# Fitting a minibinder to a TfoX N-terminal domain

How can a binder cover exposed methionines, leucines and a tryptophan while accommodating the arginines and lysines around them? Nonpolar side chains gain from being buried, whereas charged ones need water or a polar partner. This site, on a TfoX N-terminal domain-containing protein from Actinomycetota, puts both kinds close together.

The target sequence is: MAVAASGKGGLMVRVPPEDTAKLLDRAHVSPMVMGGRETRGWLRIDAEGVKTKRQLESWVSRGAGYARSLPPK

The starting binder, 82 residues long, is: SSERRIIEGIFILALDFLQDMAEEGFLSEEDVERARSLFNSFLRAFDRGDEEGMRKFLEDFRKWAEATGMEEMYEMIASLLQ

A model of the two together, with the target as the first chain:
Amino acid sequence: MAVAASGKGGLMVRVPPEDTAKLLDRAHVSPMVMGGRETRGWLRIDAEGVKTKRQLESWVSRGAGYARSLPPK
Amino acid sequence: SSERRIIEGIFILALDFLQDMAEEGFLSEEDVERARSLFNSFLRAFDRGDEEGMRKFLEDFRKWAEATGMEEMYEMIASLLQ
């Protein structure tokens, strides 16, 4: 797996609602918008924020861990 | 391996996002299940070291994304896997 460095890269991450405001204050974090629609409960981490394997692993672990903790839809 | 775990996590997040879109009516359940099948095929190819299978995934996922309007997701995932 290559480190993503393009301006089009990034990661979508589901986060607990109570963490949203704090995480949005961090560099490279923005609301997830797809097709012109903001998707509530999702954040976009831009390519710069996941450019290293360590950064990517950290965000993926946070998001996947939270998703697994949620009740079934 | 840590790479395997990261890829799996990326796909878990992507599928959760797609399920949300389907619940809101932007995708069909069939669209989501097709993506799940593609993601599972990639993981099998990855586990076998099957480079052709991984390349085929990128082509098939691109076509899926074009048919469903999810081109931005394709760009994000393709970038992370390269």
């Amino acid at each position: 797996m290559a480190v993503a460095a393009s301006g089009k890269g990034g990661l979508m991450v589901r986060v607990p609602p109570e963490d949203t405001a704090k995480l949005l204050d961090r560099a490279h974090v923005s609301p997830m918008v797809m097709g012109g629609r903001e998707t509530r409960g999702w954040l976009r981490i831009d390519a710069e924020g996941v450019k290293t394997k360590r950064q990517l692993e950290s965000w993926v672990s946070r998001g996947a861990g939270y998703a697994r903790s949620l009740p079934p839809k | 391996s840590s790479e395997r775990r990261i890829i799996e996590g990326i796909f878990i997040l992507a599928l959760d996002f797609l399920q949300d879109m389907a619940e809101e009516g932007f995708l069909s359940e069939e669209d989501v299940e097709r993506a799940r099948s593609l993601f599972n095929s990639f993981l099998r190819a990855f586990d076998r070291g099957d480079e052709e299978g991984m390349r085929k995934f990128l082509e098939d996922f691109r076509k899926w994304a074009e048919a469903t309007g999810m081109e931005e997701m394709y760009e994000m995932i393709a970038s992370l896997l390269q």

The binder meets the target mainly through helices 1 and 4. Each trial makes two replacements in the running best and is compared with it. All structures and outcomes here are predicted, and none is measured.

## Helix 1 and the adjoining loop

Binder D16, in helix 1, lies against target R14 and W42 and forms salt bridges with R14 and K73, while the binder's loop residue F26 rests on target R37. What follows from D16S with F26Y?

Predicted affinity is higher, and both replacements are kept. S16 touches W42, Y26 adds a hydrogen bond to R37, and binder I12 and E23 pick up target A64 and K73, respectively. A smaller residue may let the helix settle closer, though the tyrosine could equally explain the gain.

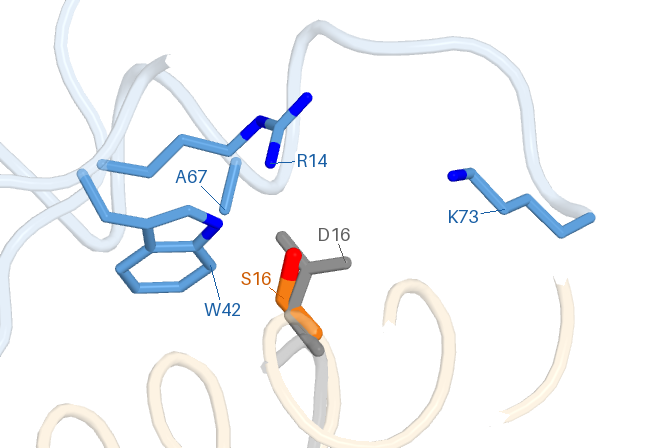
D16S beside target R14, W42, A67 and K73, with the old side chain gray, the new one orange and target residues blue. Only one of the repeated predictions is pictured each time, with dashes for its possible hydrogen bonds; some don't hold up in repeat predictions, and the text doesn't count them.

Binder L13 sits among target V13, W42, G63 and A64, one turn from S16 on W42. How do L13M and S16W fare?

They score far below the running best. M13 reaches target L11 and V60, and W16 spreads onto R14, Y66, A67 and L70, but binder positions 12 and 13 both lose A64. The bulky tryptophan may prop the helix out of place.

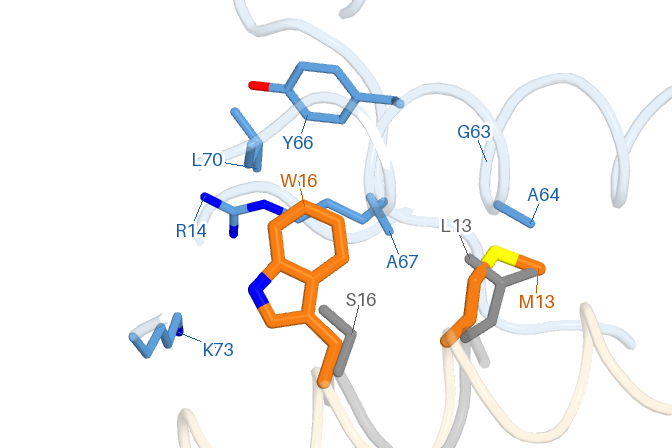
L13M and S16W with target R14, G63, A64, Y66, A67, L70 and K73.

## Helix 4 and the edges of the site

Binder Y26 hydrogen-bonds to target R37, and E75, in helix 4, touches target K8. What do Y26E and E75H do?

Predicted affinity is about the same, so neither is kept. Binder E26 and E24 form salt bridges with R37, H75 has no steady partner, and binder R5 loses its bridge to target E57. Gains and losses may cancel.

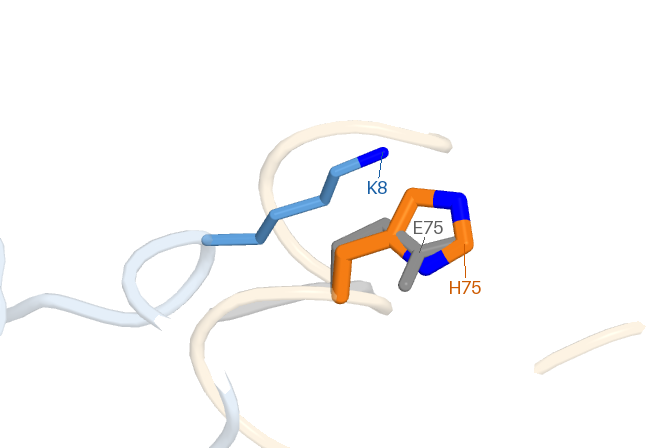
E75H beside target K8.

Binder M76 stretches across target G9, G10, L11, M12, M32 and R44, next to E75 on target K8. What happens with E75M and M76L?

The calculation sees little difference, and the running best stands. M75 makes no lasting contact, and L76 touches only G9 and G10. The contacts do not explain why this loss costs so little.

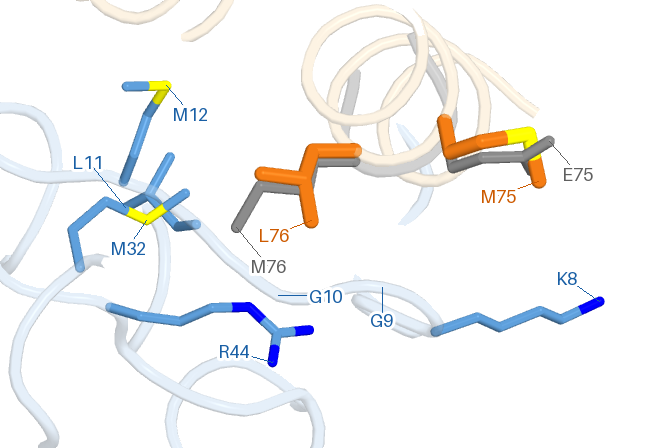
M76L and E75M with target K8, G9, G10, L11, M12, M32 and R44.

Early in helix 1, binder I6 nestles against target K53, L56 and E57, while S79 in helix 4 grazes target G9. Where do I6M and S79N leave the design?

It scores below the running best. N79 sits more fully on G9, M6 trades K53 for target V60, and binder R5 loses its bridge to E57. Flexible methionine may seat this end of the helix less well than branched isoleucine.

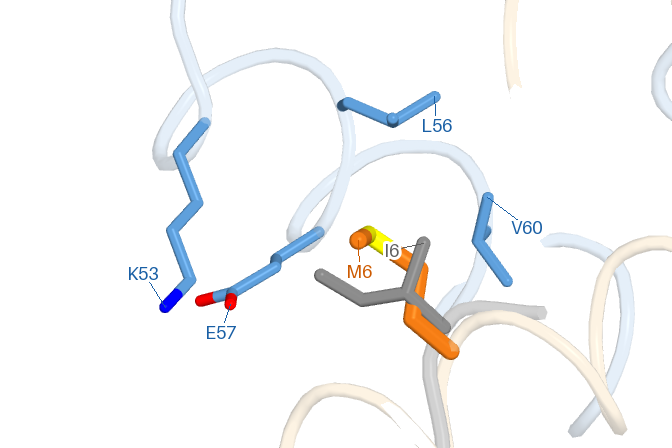
I6M among target K53, L56, E57 and V60.

Binder E72 touches target M34 and forms a salt bridge with R44, and E75 still meets target K8. What comes of removing both charges through E72L and E75N?

The calculation favors the pair, which joins the running best. L72 lies against target M32, and N75 has no steady contact. Leucine plausibly suits this methionine-rich patch better than a carboxylate, although its effect is not isolated.

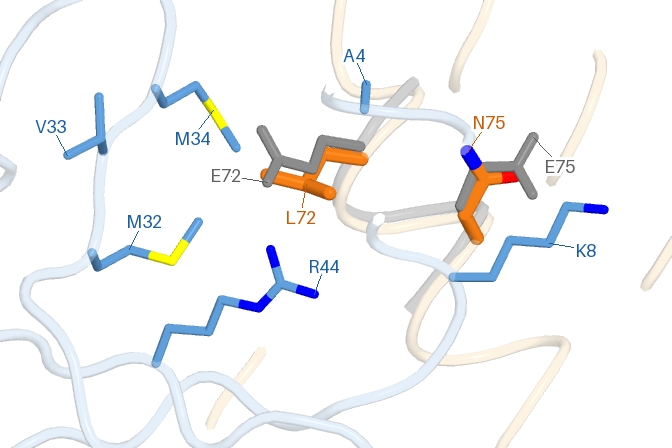
E72L and E75N with target A4, K8, M32, V33, M34 and R44.

Binder M70, in helix 4, leans on target M34, whereas binder R36, in helix 2, has no regular target partner. Do R36K and M70F matter?

The variant scores about level and is set aside. F70 keeps the M34 contact, K36 stays unengaged, and binder M21 gains target T39. Either nonpolar side chain seems adequate at position 70.

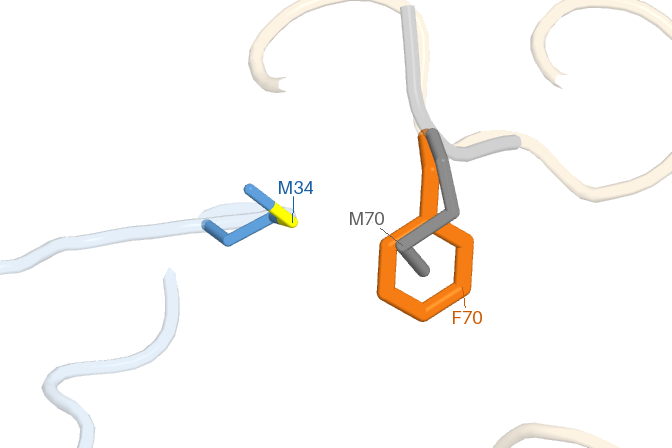
M70F beside target M34.

## The central face and the approach to target R37

In helix 1, binder G9 skims target V60 and A64, and S16 touches target W42. What if G9V and S16L add nonpolar bulk?

Predicted affinity is much lower. V9 contacts V60 and A64, and L16 keeps W42, but binder I12 and L13 lose A64, I6 loses target K53, and binder R5 nears the like-charged target R68. The added volume probably shifts the helix.

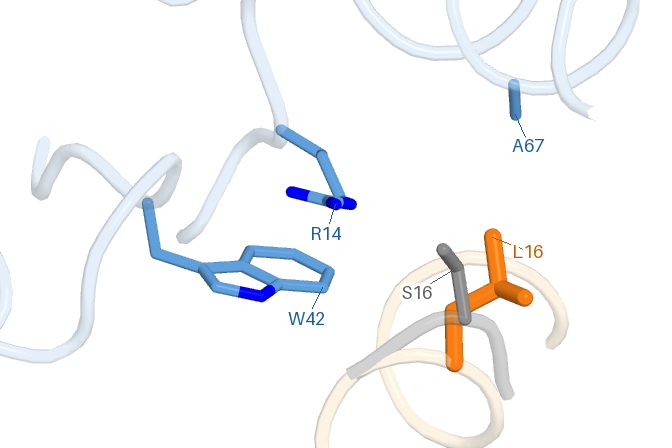
S16L with target R14, W42 and A67.

Binder F17, in helix 1, sits among target M12, M34, T39 and W42, while M76 now covers target G10, L11, M32 and R44. How does the site receive F17Y and M76F?

The pair is expected to hurt. Y17 adds a hydrogen bond to T39 and F76 gains target G9 and M12, but binder M70 and L72 lose target M34 and M32, respectively. A rigid ring at 76 may make its contacts at its neighbors' expense.

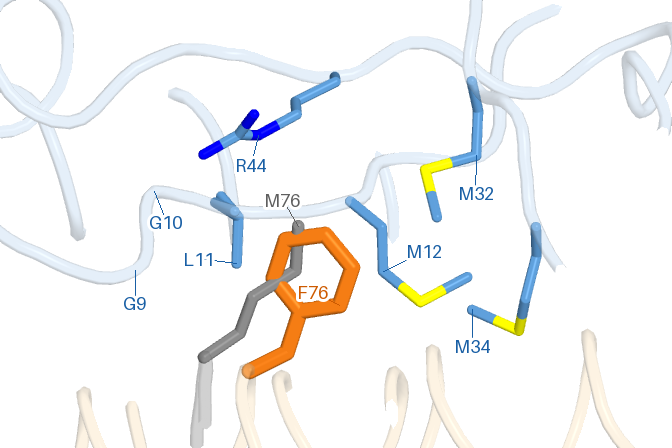
M76F with target G9, G10, L11, M12, M32, M34 and R44.

Also in helix 1, binder I12 touches target A64, and M21 has no steady target contact. What is the effect of I12V and M21E?

This design scores above the running best and takes its place. V12 touches both A64 and target R68, and E21 forms a salt bridge with target R37, which loses its hydrogen bond to binder Y26. The new charge pair, a neater fit for valine, or both may be responsible.

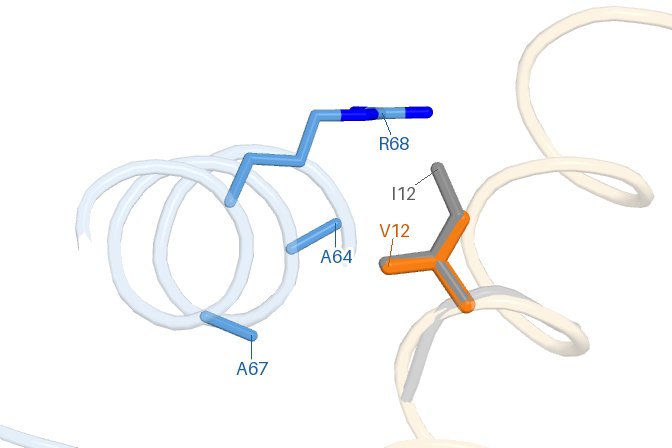
I12V beside target A64, A67 and R68.

Binder I10, in helix 1, lightly brushes target L11 and V60, and Y26 still rests on target R37. How do I10H and Y26K compare?

They are strongly disfavored by the calculation. H10 meets target L11 and L56, K26 puts positive charge beside R37, and binder E21 loses its salt bridge. Binder M70 and M73 also lose their methionine partners. Charge repulsion and a polar ring among leucines are both plausible costs.

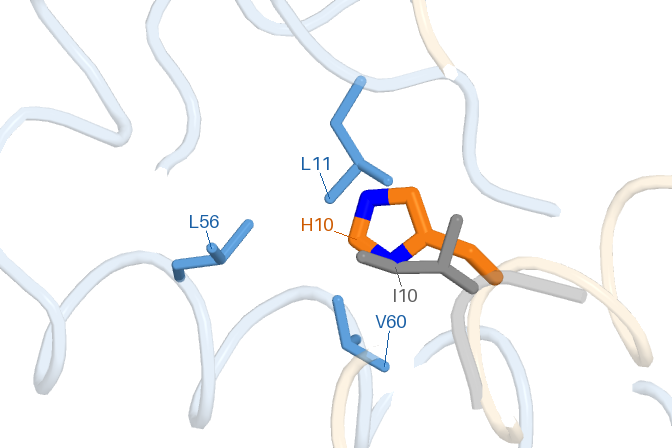
I10H with target L11, L56 and V60.

## Around the target's strands

Binder L13 contacts target W42, G63 and A64. Two turns along, D20 forms salt bridges with target R14 and K73 and a hydrogen bond to W42. What do L13F and D20V bring?

They bring much lower predicted affinity. F13 spreads onto target M12, V13, R14, V60 and A67 but leaves W42, as does binder S16. V20 touches W42 without any of aspartate's polar bonds. Losing that network probably hurts, and the larger ring may add crowding.

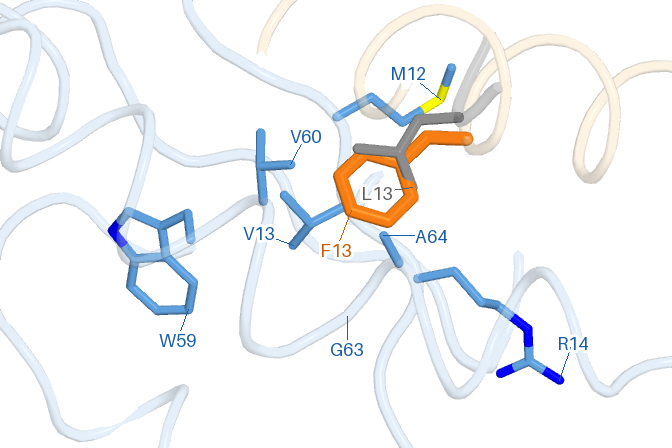
L13F among target M12, V13, R14, W59, V60, G63 and A64.

With binder M70 on target M34 and M76 across target G10, L11, M32 and R44, what happens when M70F is paired with M76V?

The result scores far below the running best. F70 retains M34, while V76 touches only target M12. Since M70F made little difference in its earlier pairing, valine is the likelier cause. Leucine also shed contacts here without a clear penalty, so valine's shorter reach and lower helix propensity may be what matters.

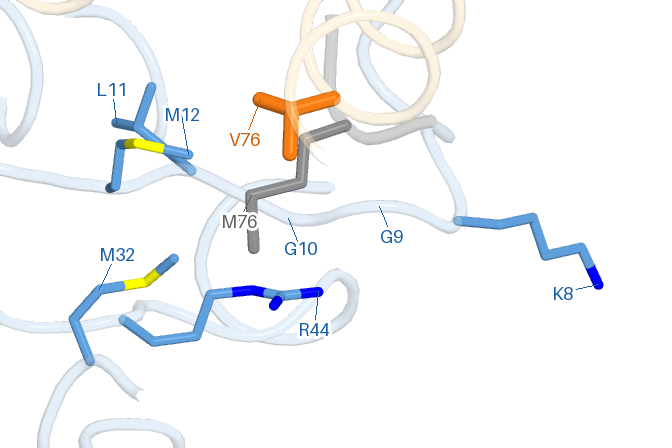
M76V with target K8, G9, G10, L11, M12, M32 and R44.

Binder V12 lies against target A64 and R68, beside L13 on target W42, G63 and A64. What about V12L with L13R?

The calculation heavily disfavors them and finds no reliable placement for the binder, so no new contacts can be read. Forcing arginine's charge into a largely nonpolar spot is the likeliest difficulty.

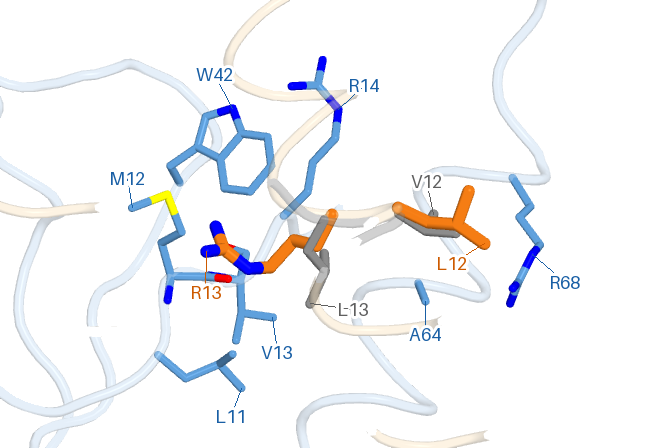
L13R and V12L laid onto the earlier design's pose, with target L11, M12, V13, R14, W42, A64 and R68.

## Along the length of helix 1

Binder S16 touches target W42, and Q19 has no consistent partner. On a target so rich in positive charge, how do S16E and Q19E perform?

Predicted affinity is lower. Neither glutamate forms a salt bridge with the target: E16 touches W42, and E19 remains free. Binder V12 loses target A64 and R68, and L13 loses A64, again suggesting that a larger residue at 16 displaces the helix.

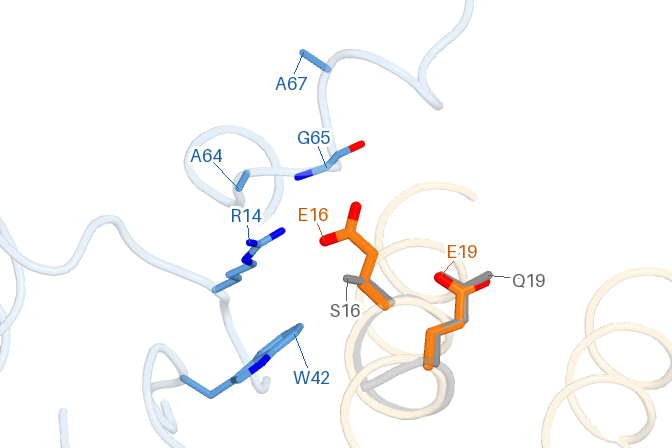
S16E and Q19E with target R14, W42, A64, G65 and A67.

Binder E8 and E23 make only glancing contact with target R68 and K73, respectively. What changes with E8T and E23W?

These replacements are expected to hurt. T8 still grazes R68, W23 reaches target M34, and binder Y26 regains its hydrogen bond to target R37. However, binder D20 and E21 lose their salt bridges to K73 and R37, which may outweigh those gains.

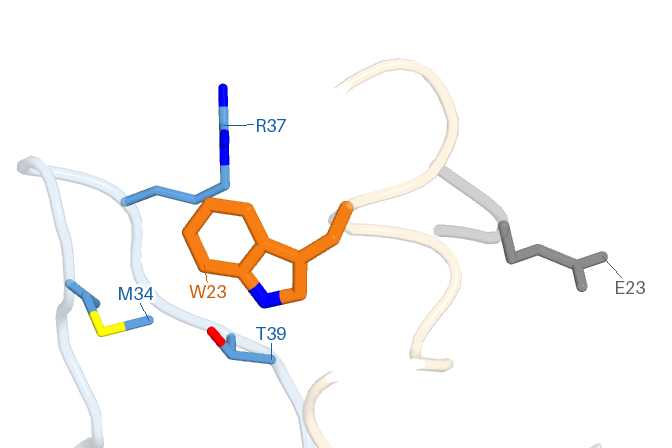
E23W with target M34, R37 and T39, the old binder laid onto the new pose.

Binder I6 fits against target K53, L56 and E57, and E21 pairs with target R37. Where do I6Y and E21L lead?

Predicted affinity is far lower, and the modelled complex is too uncertain to assign contacts. Leucine cannot form the salt bridge, but earlier designs managed with methionine at 21, so an oversized tyrosine at 6 is the stronger suspect.

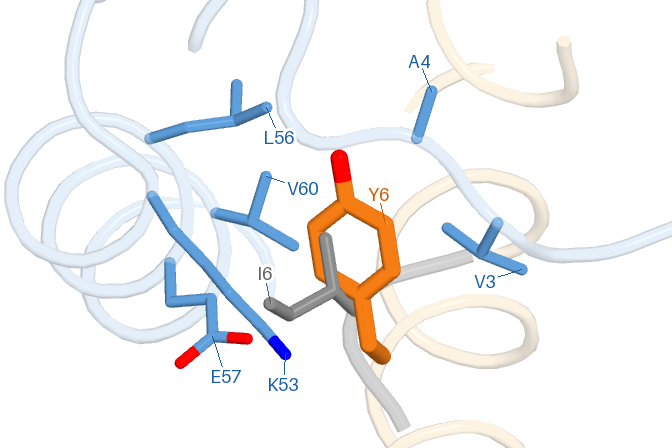
I6Y with target V3, A4, K53, L56, E57 and V60.

Binder V12 touches target A64 and R68, while E21 bridges to target R37. What results from shortening both through V12A and E21N?

The variant scores far below the running best. A12 has no steady contact, N21 makes a hydrogen bond in place of the salt bridge, and binder D20 loses its bridge to target K73. Alanine may be too short, and the lost charge pairs probably add to the cost.

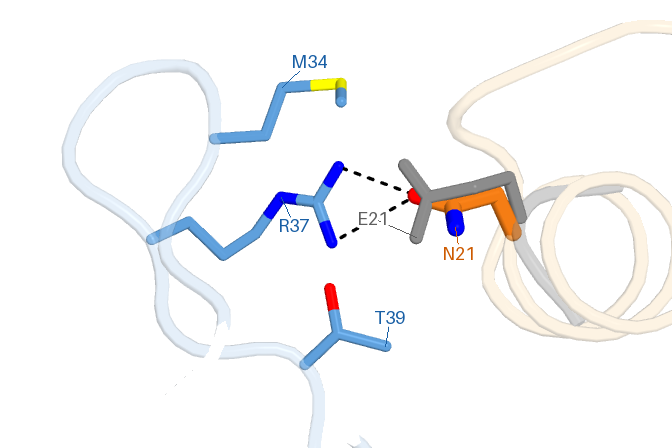
E21N beside target M34, R37 and T39.

## The interface as a whole

The best design overall carries I12V, D16S, M21E, F26Y, E72L and E75N. Its predicted affinity is far higher than that of the starting binder, and its interface is modelled with confidence.

Its sequence is: SSERRIIEGIFVLALSFLQDEAEEGYLSEEDVERARSLFNSFLRAFDRGDEEGMRKFLEDFRKWAEATGMELMYNMIASLLQ

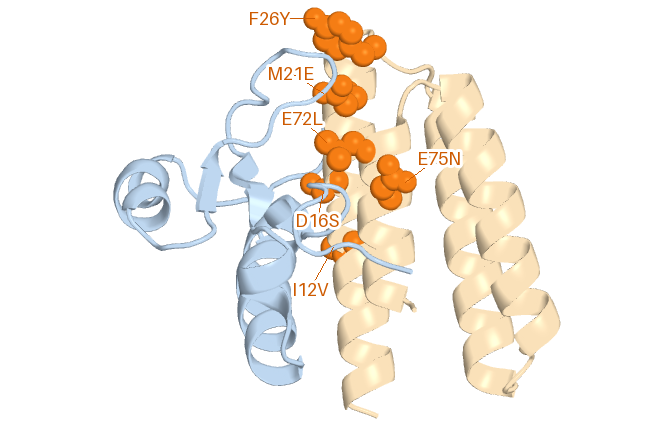
The final complex, with the target pale blue, the binder pale orange and side chains that differ from the start as orange spheres.

Because the replacements come in pairs, preferences at single positions remain inferences. On binder helix 1, the predictions favor nonpolar side chains of closely matched size: I6 against target K53, L56 and E57, V12 on A64 and R68, L13 on W42, G63 and A64, and F17 among M12, M34, T39 and W42. Binder positions 9 and 16 appear best kept small.

On helix 4, they favor a nonpolar face, with binder M70, L72 and M73 covering the target's methionines and L80 meeting target L56. Binder position 76 seems to suit methionine or leucine. At the rim, they favor acids placed within reach of a partner, with binder D20 engaging target R14, W42 and K73, and binder E21 pairing with target R37, which also supports the binder's Y26.

The disfavored designs put bulk at binder positions 6, 9 or 16, replace L13, shrink 12 to alanine, use valine or phenylalanine at 76, set a positive charge beside target R37, or break the rim's salt bridges. Above all, the predictions favor side chains that fit without dislodging their neighbors.